The target was ribosomal-protein-alanine N-acetyltransferase from Acidobacteriaceae.

Target sequence: MFRIRRIEREDLDQLFALDKRCFRPGIAYSKSELAYFLNHSRSLTYAAVDASESILGFAIAESKLEQGRRIGHIVTIDVDPSLRRQGIGQRLMQEMIEGLRAQRAVAIRLEVAVDNLEAQSFYRKLGFTPTGRIPDFYMGTLDALTMECSLESAPDSFS

Starting minibinder sequence: MDITPEDRAALEARLKGLADAGRDDEATRIFMDIFRRANKEGRRVLRQLAFDLAEENMSGAAQILREAREKYLKDFAR

The predicted pose of the binder on its target:
Amino acid sequence: MFRIRRIEREDLDQLFALDKRCFRPGIAYSKSELAYFLNHSRSLTYAAVDASESILGFAIAESKLEQGRRIGHIVTIDVDPSLRRQGIGQRLMQEMIEGLRAQRAVAIRLEVAVDNLEAQSFYRKLGFTPTGRIPDFYMGTLDALTMECSLESAPDSFS
Amino acid sequence: MDITPEDRAALEARLKGLADAGRDDEATRIFMDIFRRANKEGRRVLRQLAFDLAEENMSGAAQILREAREKYLKDFAR
């Protein structure tokens, strides 16, 4: 059982700990990087929390203008590895999409490893489609697939 | 180009001086020029500096991060 809420400054230590469980050293964000996203006016930040206010997952996106159009970009989606496949990631993304629409974003974009077929399938079910490929994006050796979801269509018709 | 701890400290002081003078665009141009010329390890040092300056609320740090992350997506991705 969990609910989604906006991230608060007091969550920083829990976010840092969760991110270290999701990513190995050297890849996980520093505390100052996470603090930047919590204080950045263009960031959208959501946490999935249980009844004890323990953070089970979180998502960060930002938006920016590109040639007069507002585009959202997923910075990260972290879900506790022990809690995968319980709908946490989907709920975080749904809240993110709603938040980006409220900011008048017309699309949302992300990068994902070309060999991460599970994440790619997850994004496709949410309406993302591939738009390109960036060579040697991860660690200088693994390509990223770029994906985009249009926000200009009615969100309630995704099903 | 390597970025030594002494180089980082000097750049930090220079950027803060420019920020104190309201010269955010100049600070951004200097950061971006050094970032462009840095090697892979130097860019990691400069990335961390930019985030540290933003956490310290230096004027113009958010602009630096926005421009650097936009132009050097790979260096800021994971």

Every structure and effect on binding described here was computed, not measured.

The first variant carried L65F, in binder helix 4, where leucine rested against target Y36. Judged against the starting design, it was predicted to confer greatly diminished binding. The complex could not be modelled reliably, perhaps because the ring was too bulky to fit beside Y36.

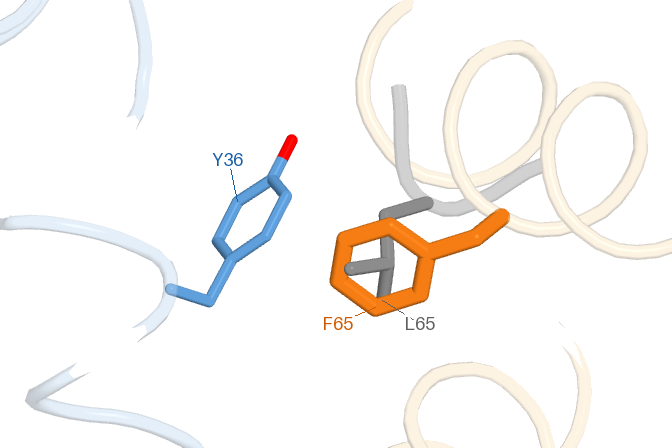
L65F beside target Y36, with the old side chain in gray, the new one in orange and target residues in blue. Here and below, any dashes link polar atoms that lie close in one sampled model; a bond that most other predictions lack is treated as absent in the text.

L65I replaced the same leucine with its isomer. It was worth a look, because it improved predicted binding, and it became the baseline. Isoleucine still lay against target Y36, so its different branching may simply have fitted the ring better.

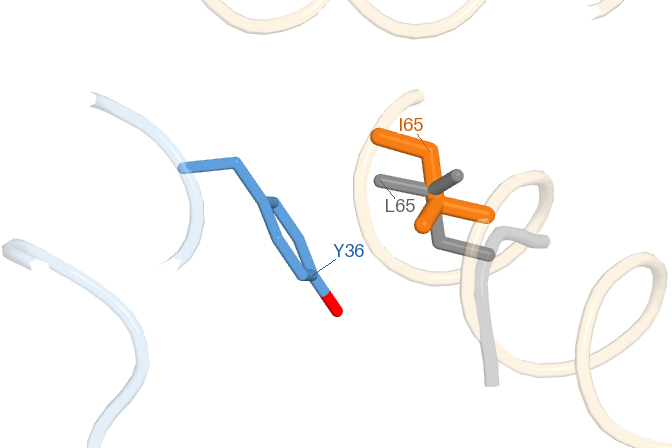
L65I beside target Y36.

R69H changed a helix 4 arginine that lay against target F37 and formed a salt bridge with target E62. The variant was predicted to bind far less strongly than the baseline. No dependable placement emerged; histidine, shorter and mostly neutral, probably could not maintain the salt bridge.

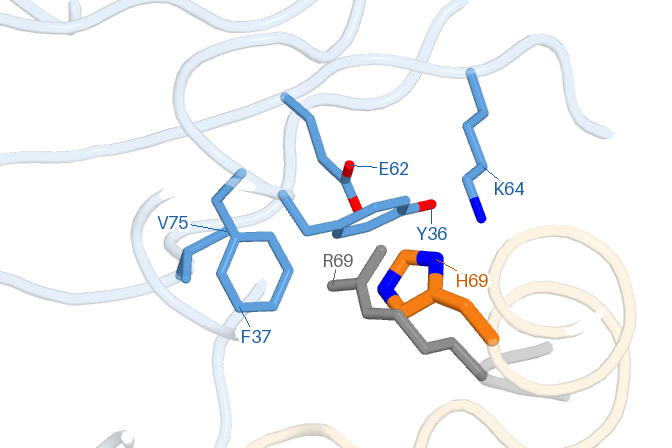
R69H with target Y36, F37 and E62.

R47K, in helix 3, altered an arginine that paired with target E33. The variant's modelled engagement with the target intensified, and the mutation joined L65I in the baseline. The lysine made no persistent target contact, which suggested that the salt bridge was dispensable but left the gain unexplained.

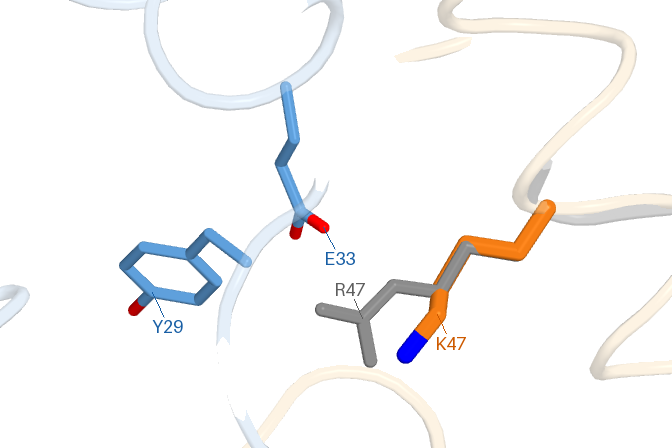
R47K with target Y29 and E33.

R69F put an aromatic ring in place of the arginine that touched target F37 and E62. Relative to the baseline, it conferred much weaker predicted binding. The binder's position became uncertain, suggesting that a hydrophobic partner for F37 could not make up for the lost charge pair.

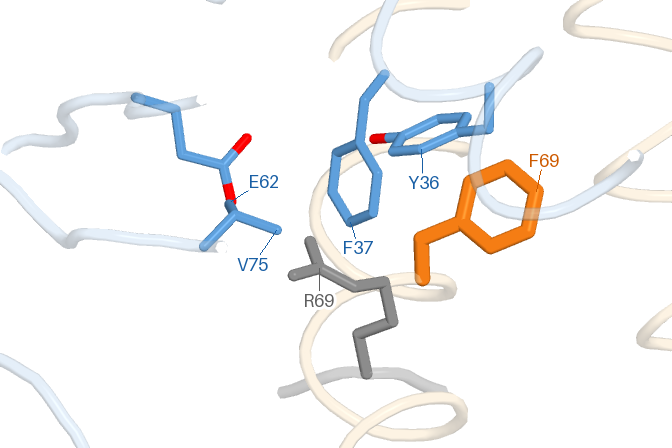
R69F with target Y36, F37 and E62.

F51I and E70W were made together. F51, in helix 3, had contacted target S32, E33 and Y36, while E70, in helix 4, had formed a salt bridge with target K64. The pair was notable for severely impairing predicted binding. It gave no reliable complex, and the loss of either the aromatic packing or the salt bridge could have been responsible.

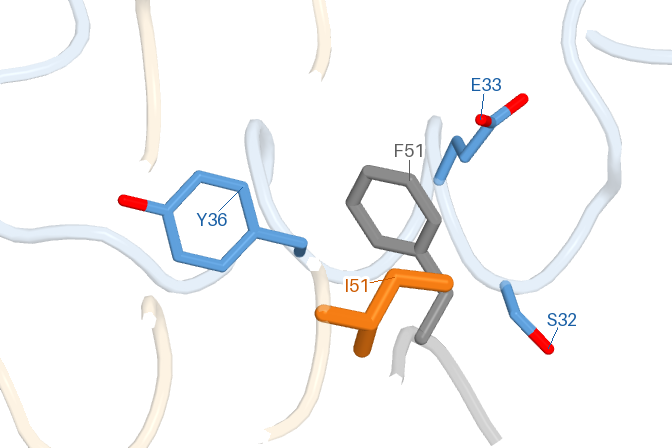
F51I with target S32, E33 and Y36.

R78Y changed the binder's C-terminal loop residue. This arginine formed salt bridges with target D19 and D78, lay against F23, I27 and Y29, and hydrogen-bonded to T76 and the I27 backbone. The variant was expected to bind far less strongly than the baseline. It found no well-defined position, probably because tyrosine offered no positive charge to the two aspartates.

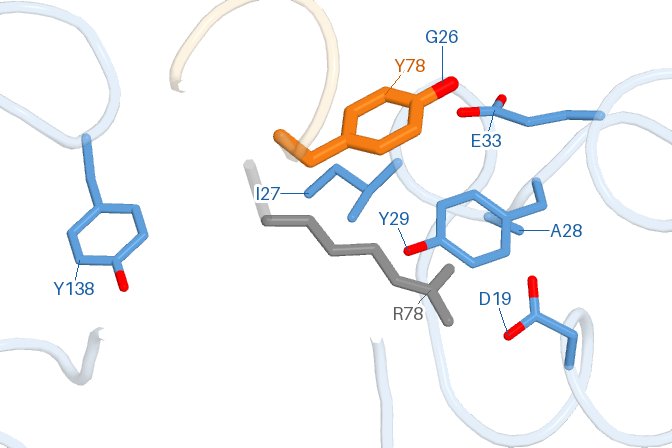
R78Y, overlaid on the baseline pose, with target D19, I27, Y29 and Y138.

I65R introduced a charge where the binder's isoleucine met target Y36. Computed engagement faded sharply from the baseline. The binding geometry was unresolved, and a long, charged side chain was presumably a poor substitute at a compact hydrophobic contact.

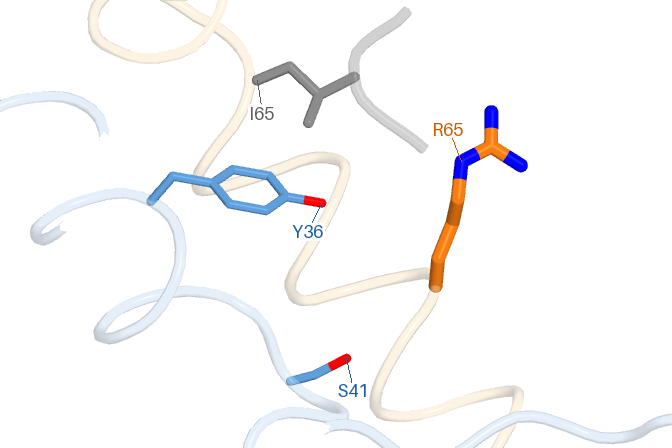
I65R, overlaid on the baseline pose, with target Y36 and S41.

R78W placed tryptophan at the terminus, where arginine had bridged target D19 and D78. Judged against the baseline, it conferred greatly diminished predicted binding. No trustworthy arrangement resulted, again suggesting that aromatic surface could not replace arginine's charge and hydrogen bonds.

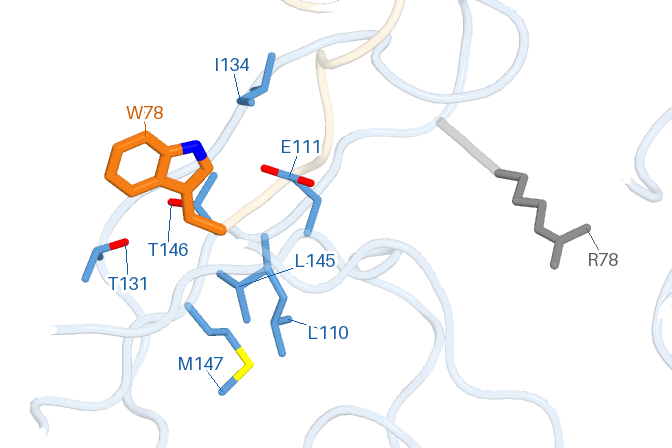
R78W, overlaid on the baseline pose, with target L110, E111, I134 and L145.

The next variant combined L73P, at a loop leucine that contacted target F137, with R78W, at the arginine held by target D19 and D78. The combination was of interest because it strongly impaired computed binding. The binder could not be placed with confidence. Proline may have distorted the loop, but R78W alone had been very damaging, so the effect of L73P could not be separated.

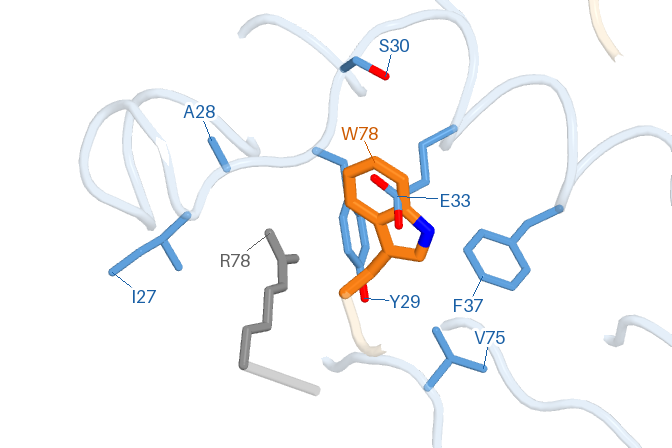
R78W in the double variant, overlaid on the baseline pose, with target I27, Y29, E33 and F37.

E70R reversed the charge of the helix 4 glutamate paired with target K64. The variant was predicted to bind much less strongly than the baseline. R70 made no lasting target contact, although binder K74 gained one with target D136. Exchanging attraction to K64 for repulsion was a plausible cause.

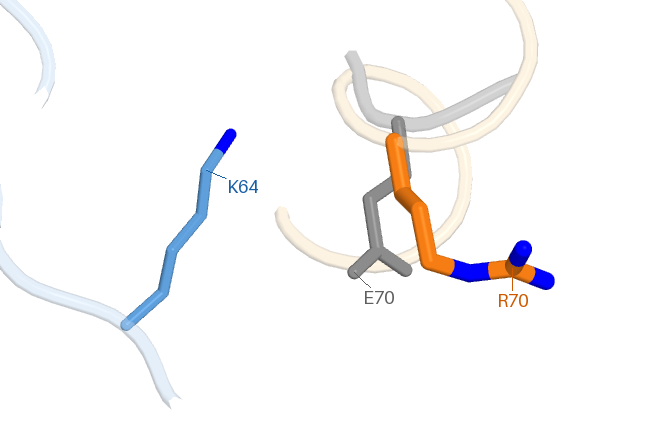
E70R with target K64.

R78N substituted a small amide for the arginine that reached target D19, D78 and the nearby hydrophobic residues. Predicted engagement fell far below the baseline. No reliable complex was obtained; asparagine could form hydrogen bonds but probably lacked the necessary reach and charge.

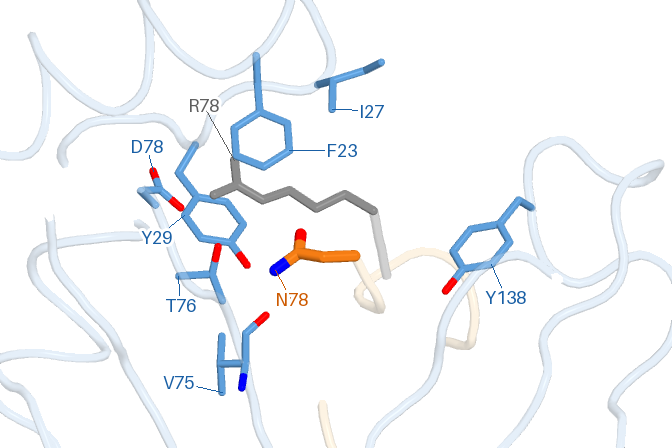
R78N, overlaid on the baseline pose, with target F23, I27, Y29, T76 and D78.

E55Y replaced a helix 3 glutamate that lay against target S32. Compared with the baseline, it conferred improved predicted binding, and it was carried forward with L65I and R47K. Tyrosine touched both S32 and A35, so its ring may have covered more of that target helix. Farther away, binder K74 and A77 gained contacts with target D136 and Y138, respectively, which may also have helped.

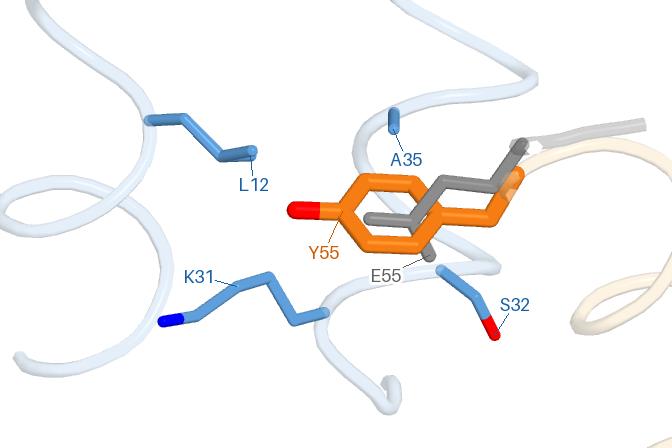
E55Y with target L12, K31, S32 and A35.

D52Y and I65V jointly changed a helix 3 aspartate that hydrogen-bonded to target S32 and the isoleucine beside target Y36. The pair merited attention because it impaired predicted binding, though less drastically than the earlier losses, and it was not kept. Y52 only grazed S32, V65 still met Y36, and binder Q48 traded its hydrogen bond to S32 for one to target E33. Lost bonding to S32, the smaller valine or both could have accounted for the decline.

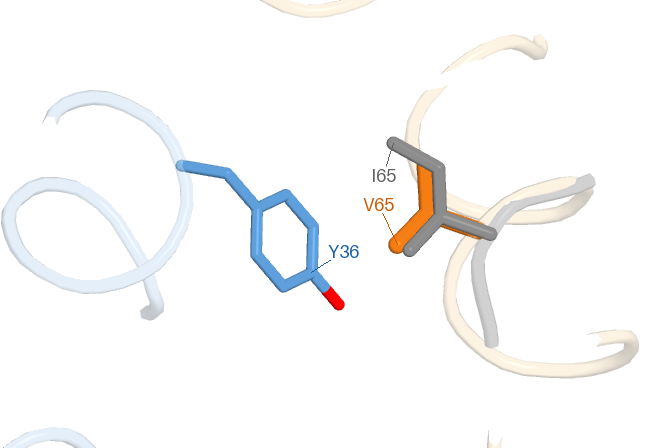
I65V beside target Y36.

A62E and R66E placed glutamates at two helix 4 positions that had only brushed target Y36. The variant was predicted to bind more strongly, and both mutations entered the baseline. Binder E62 lay against Y36 and hydrogen-bonded to target S41, while binder E66 hydrogen-bonded to Y36 and formed a salt bridge with target R42. These gains apparently outweighed the like charges now close together, binder E66 near target E62 and binder R69 near target R42. Neither mutation was tested alone.

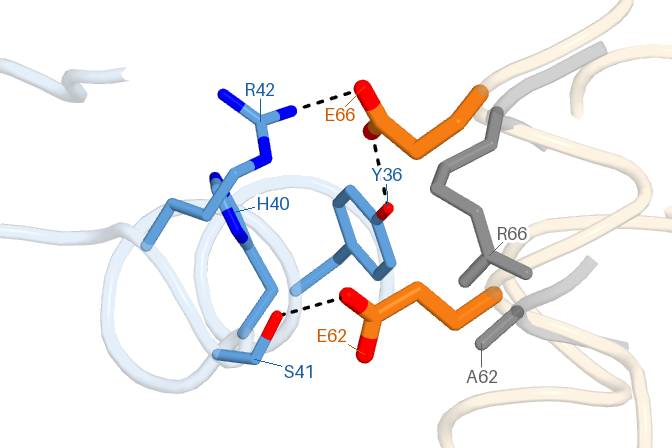
A62E and R66E with target Y36, H40, S41 and R42.

I65Q put a neutral polar residue where the binder's isoleucine contacted target Y36. Modelled engagement dropped steeply from the baseline. The binder had no clear placement, consistent with a need for a nonpolar side chain against that ring.

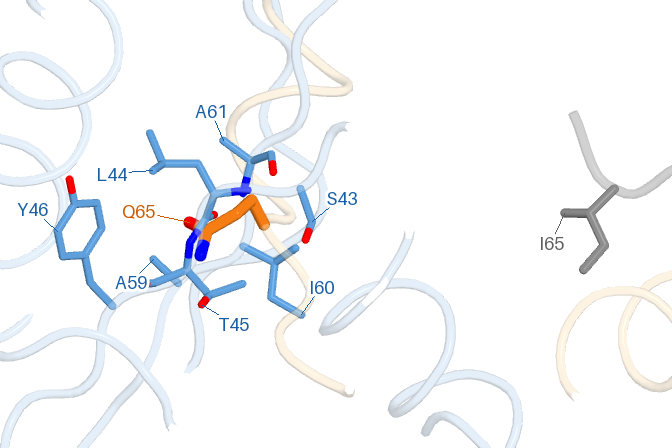
I65Q, overlaid on the baseline pose, with target S43, L44, Y46 and I60.

F51L shrank the helix 3 phenylalanine, which by then touched target S32, E33, Y36 and F37. Against the baseline, it conferred greatly reduced predicted binding. Leucine retained only E33 and Y36, and binder Q48 lost its hydrogen bonds to target S30 and S32. A new salt bridge from binder K47 to E33 and the separation of binder R69 from target R42 did not compensate. The broad ring probably both filled this site and kept its neighbors in position.

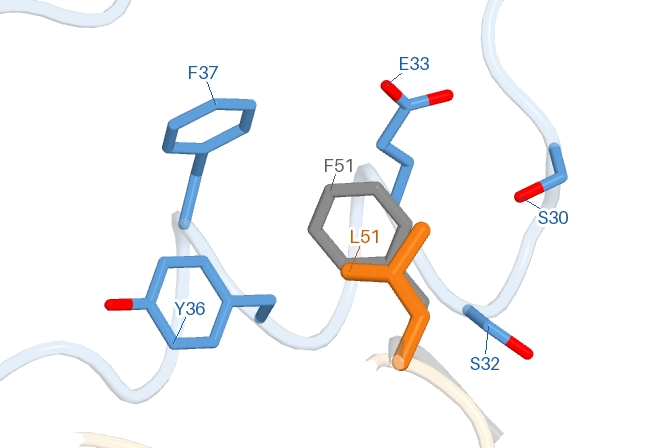
F51L with target S30, S32, E33, Y36 and F37.

R69L removed the arginine that contacted target F37, paired with target E62 and sat near target R42. It was instructive because it severely impaired computed binding relative to the baseline. Leucine merely skimmed target K64, and binder E66 lost its bonds to target Y36 and R42. Although the like-charge pairings also disappeared, the arginine seemed to matter more as a support for this polar network.

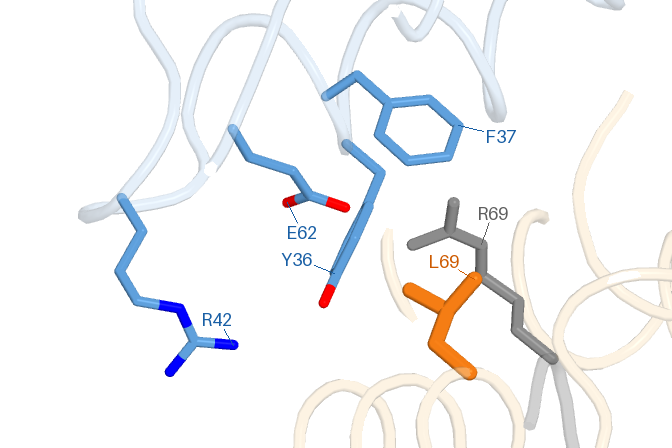
R69L with target Y36, F37, R42 and E62.

The best design overall carried R47K, E55Y, A62E, L65I and R66E. It was predicted to bind far better than the starting design, and its interface was modelled with confidence.

Final sequence: MDITPEDRAALEARLKGLADAGRDDEATRIFMDIFRRANKEGRRVLKQLAFDLAYENMSGAEQIIEEAREKYLKDFAR

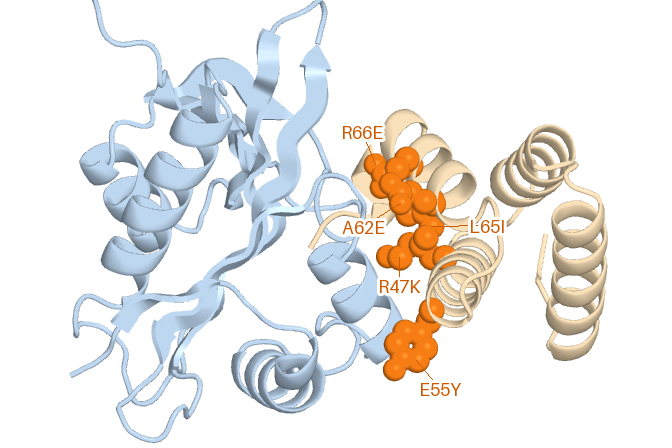
The final complex, with the target in pale blue, the binder in pale orange and side chains that differ from the start as orange spheres.

Taken together, the predictions favored a binder that covered the target helix from S32 to F37 and secured its edges with charge pairs. On binder helix 3, this meant phenylalanine at 51, tyrosine at 55, and Q48 and D52 hydrogen-bonding to the target's serines; lysine was preferred to arginine at 47 despite making no stable contact. On helix 4, they favored isoleucine at 65 against target Y36, glutamates at 62 and 66 together facing target Y36, S41 and R42, arginine at 69 for target F37 and E62, and glutamate at 70 for target K64. In the binder's terminal loop, L73, K74 and A77 lay against target F137, and arginine was preferred at 78, where it met target D19 and D78. The predictions disfavored aromatic, polar or charged residues at binder position 65, a smaller aliphatic residue at 51, charge reversal at 70, the D52Y and I65V pair, and every replacement tried for R69 or R78.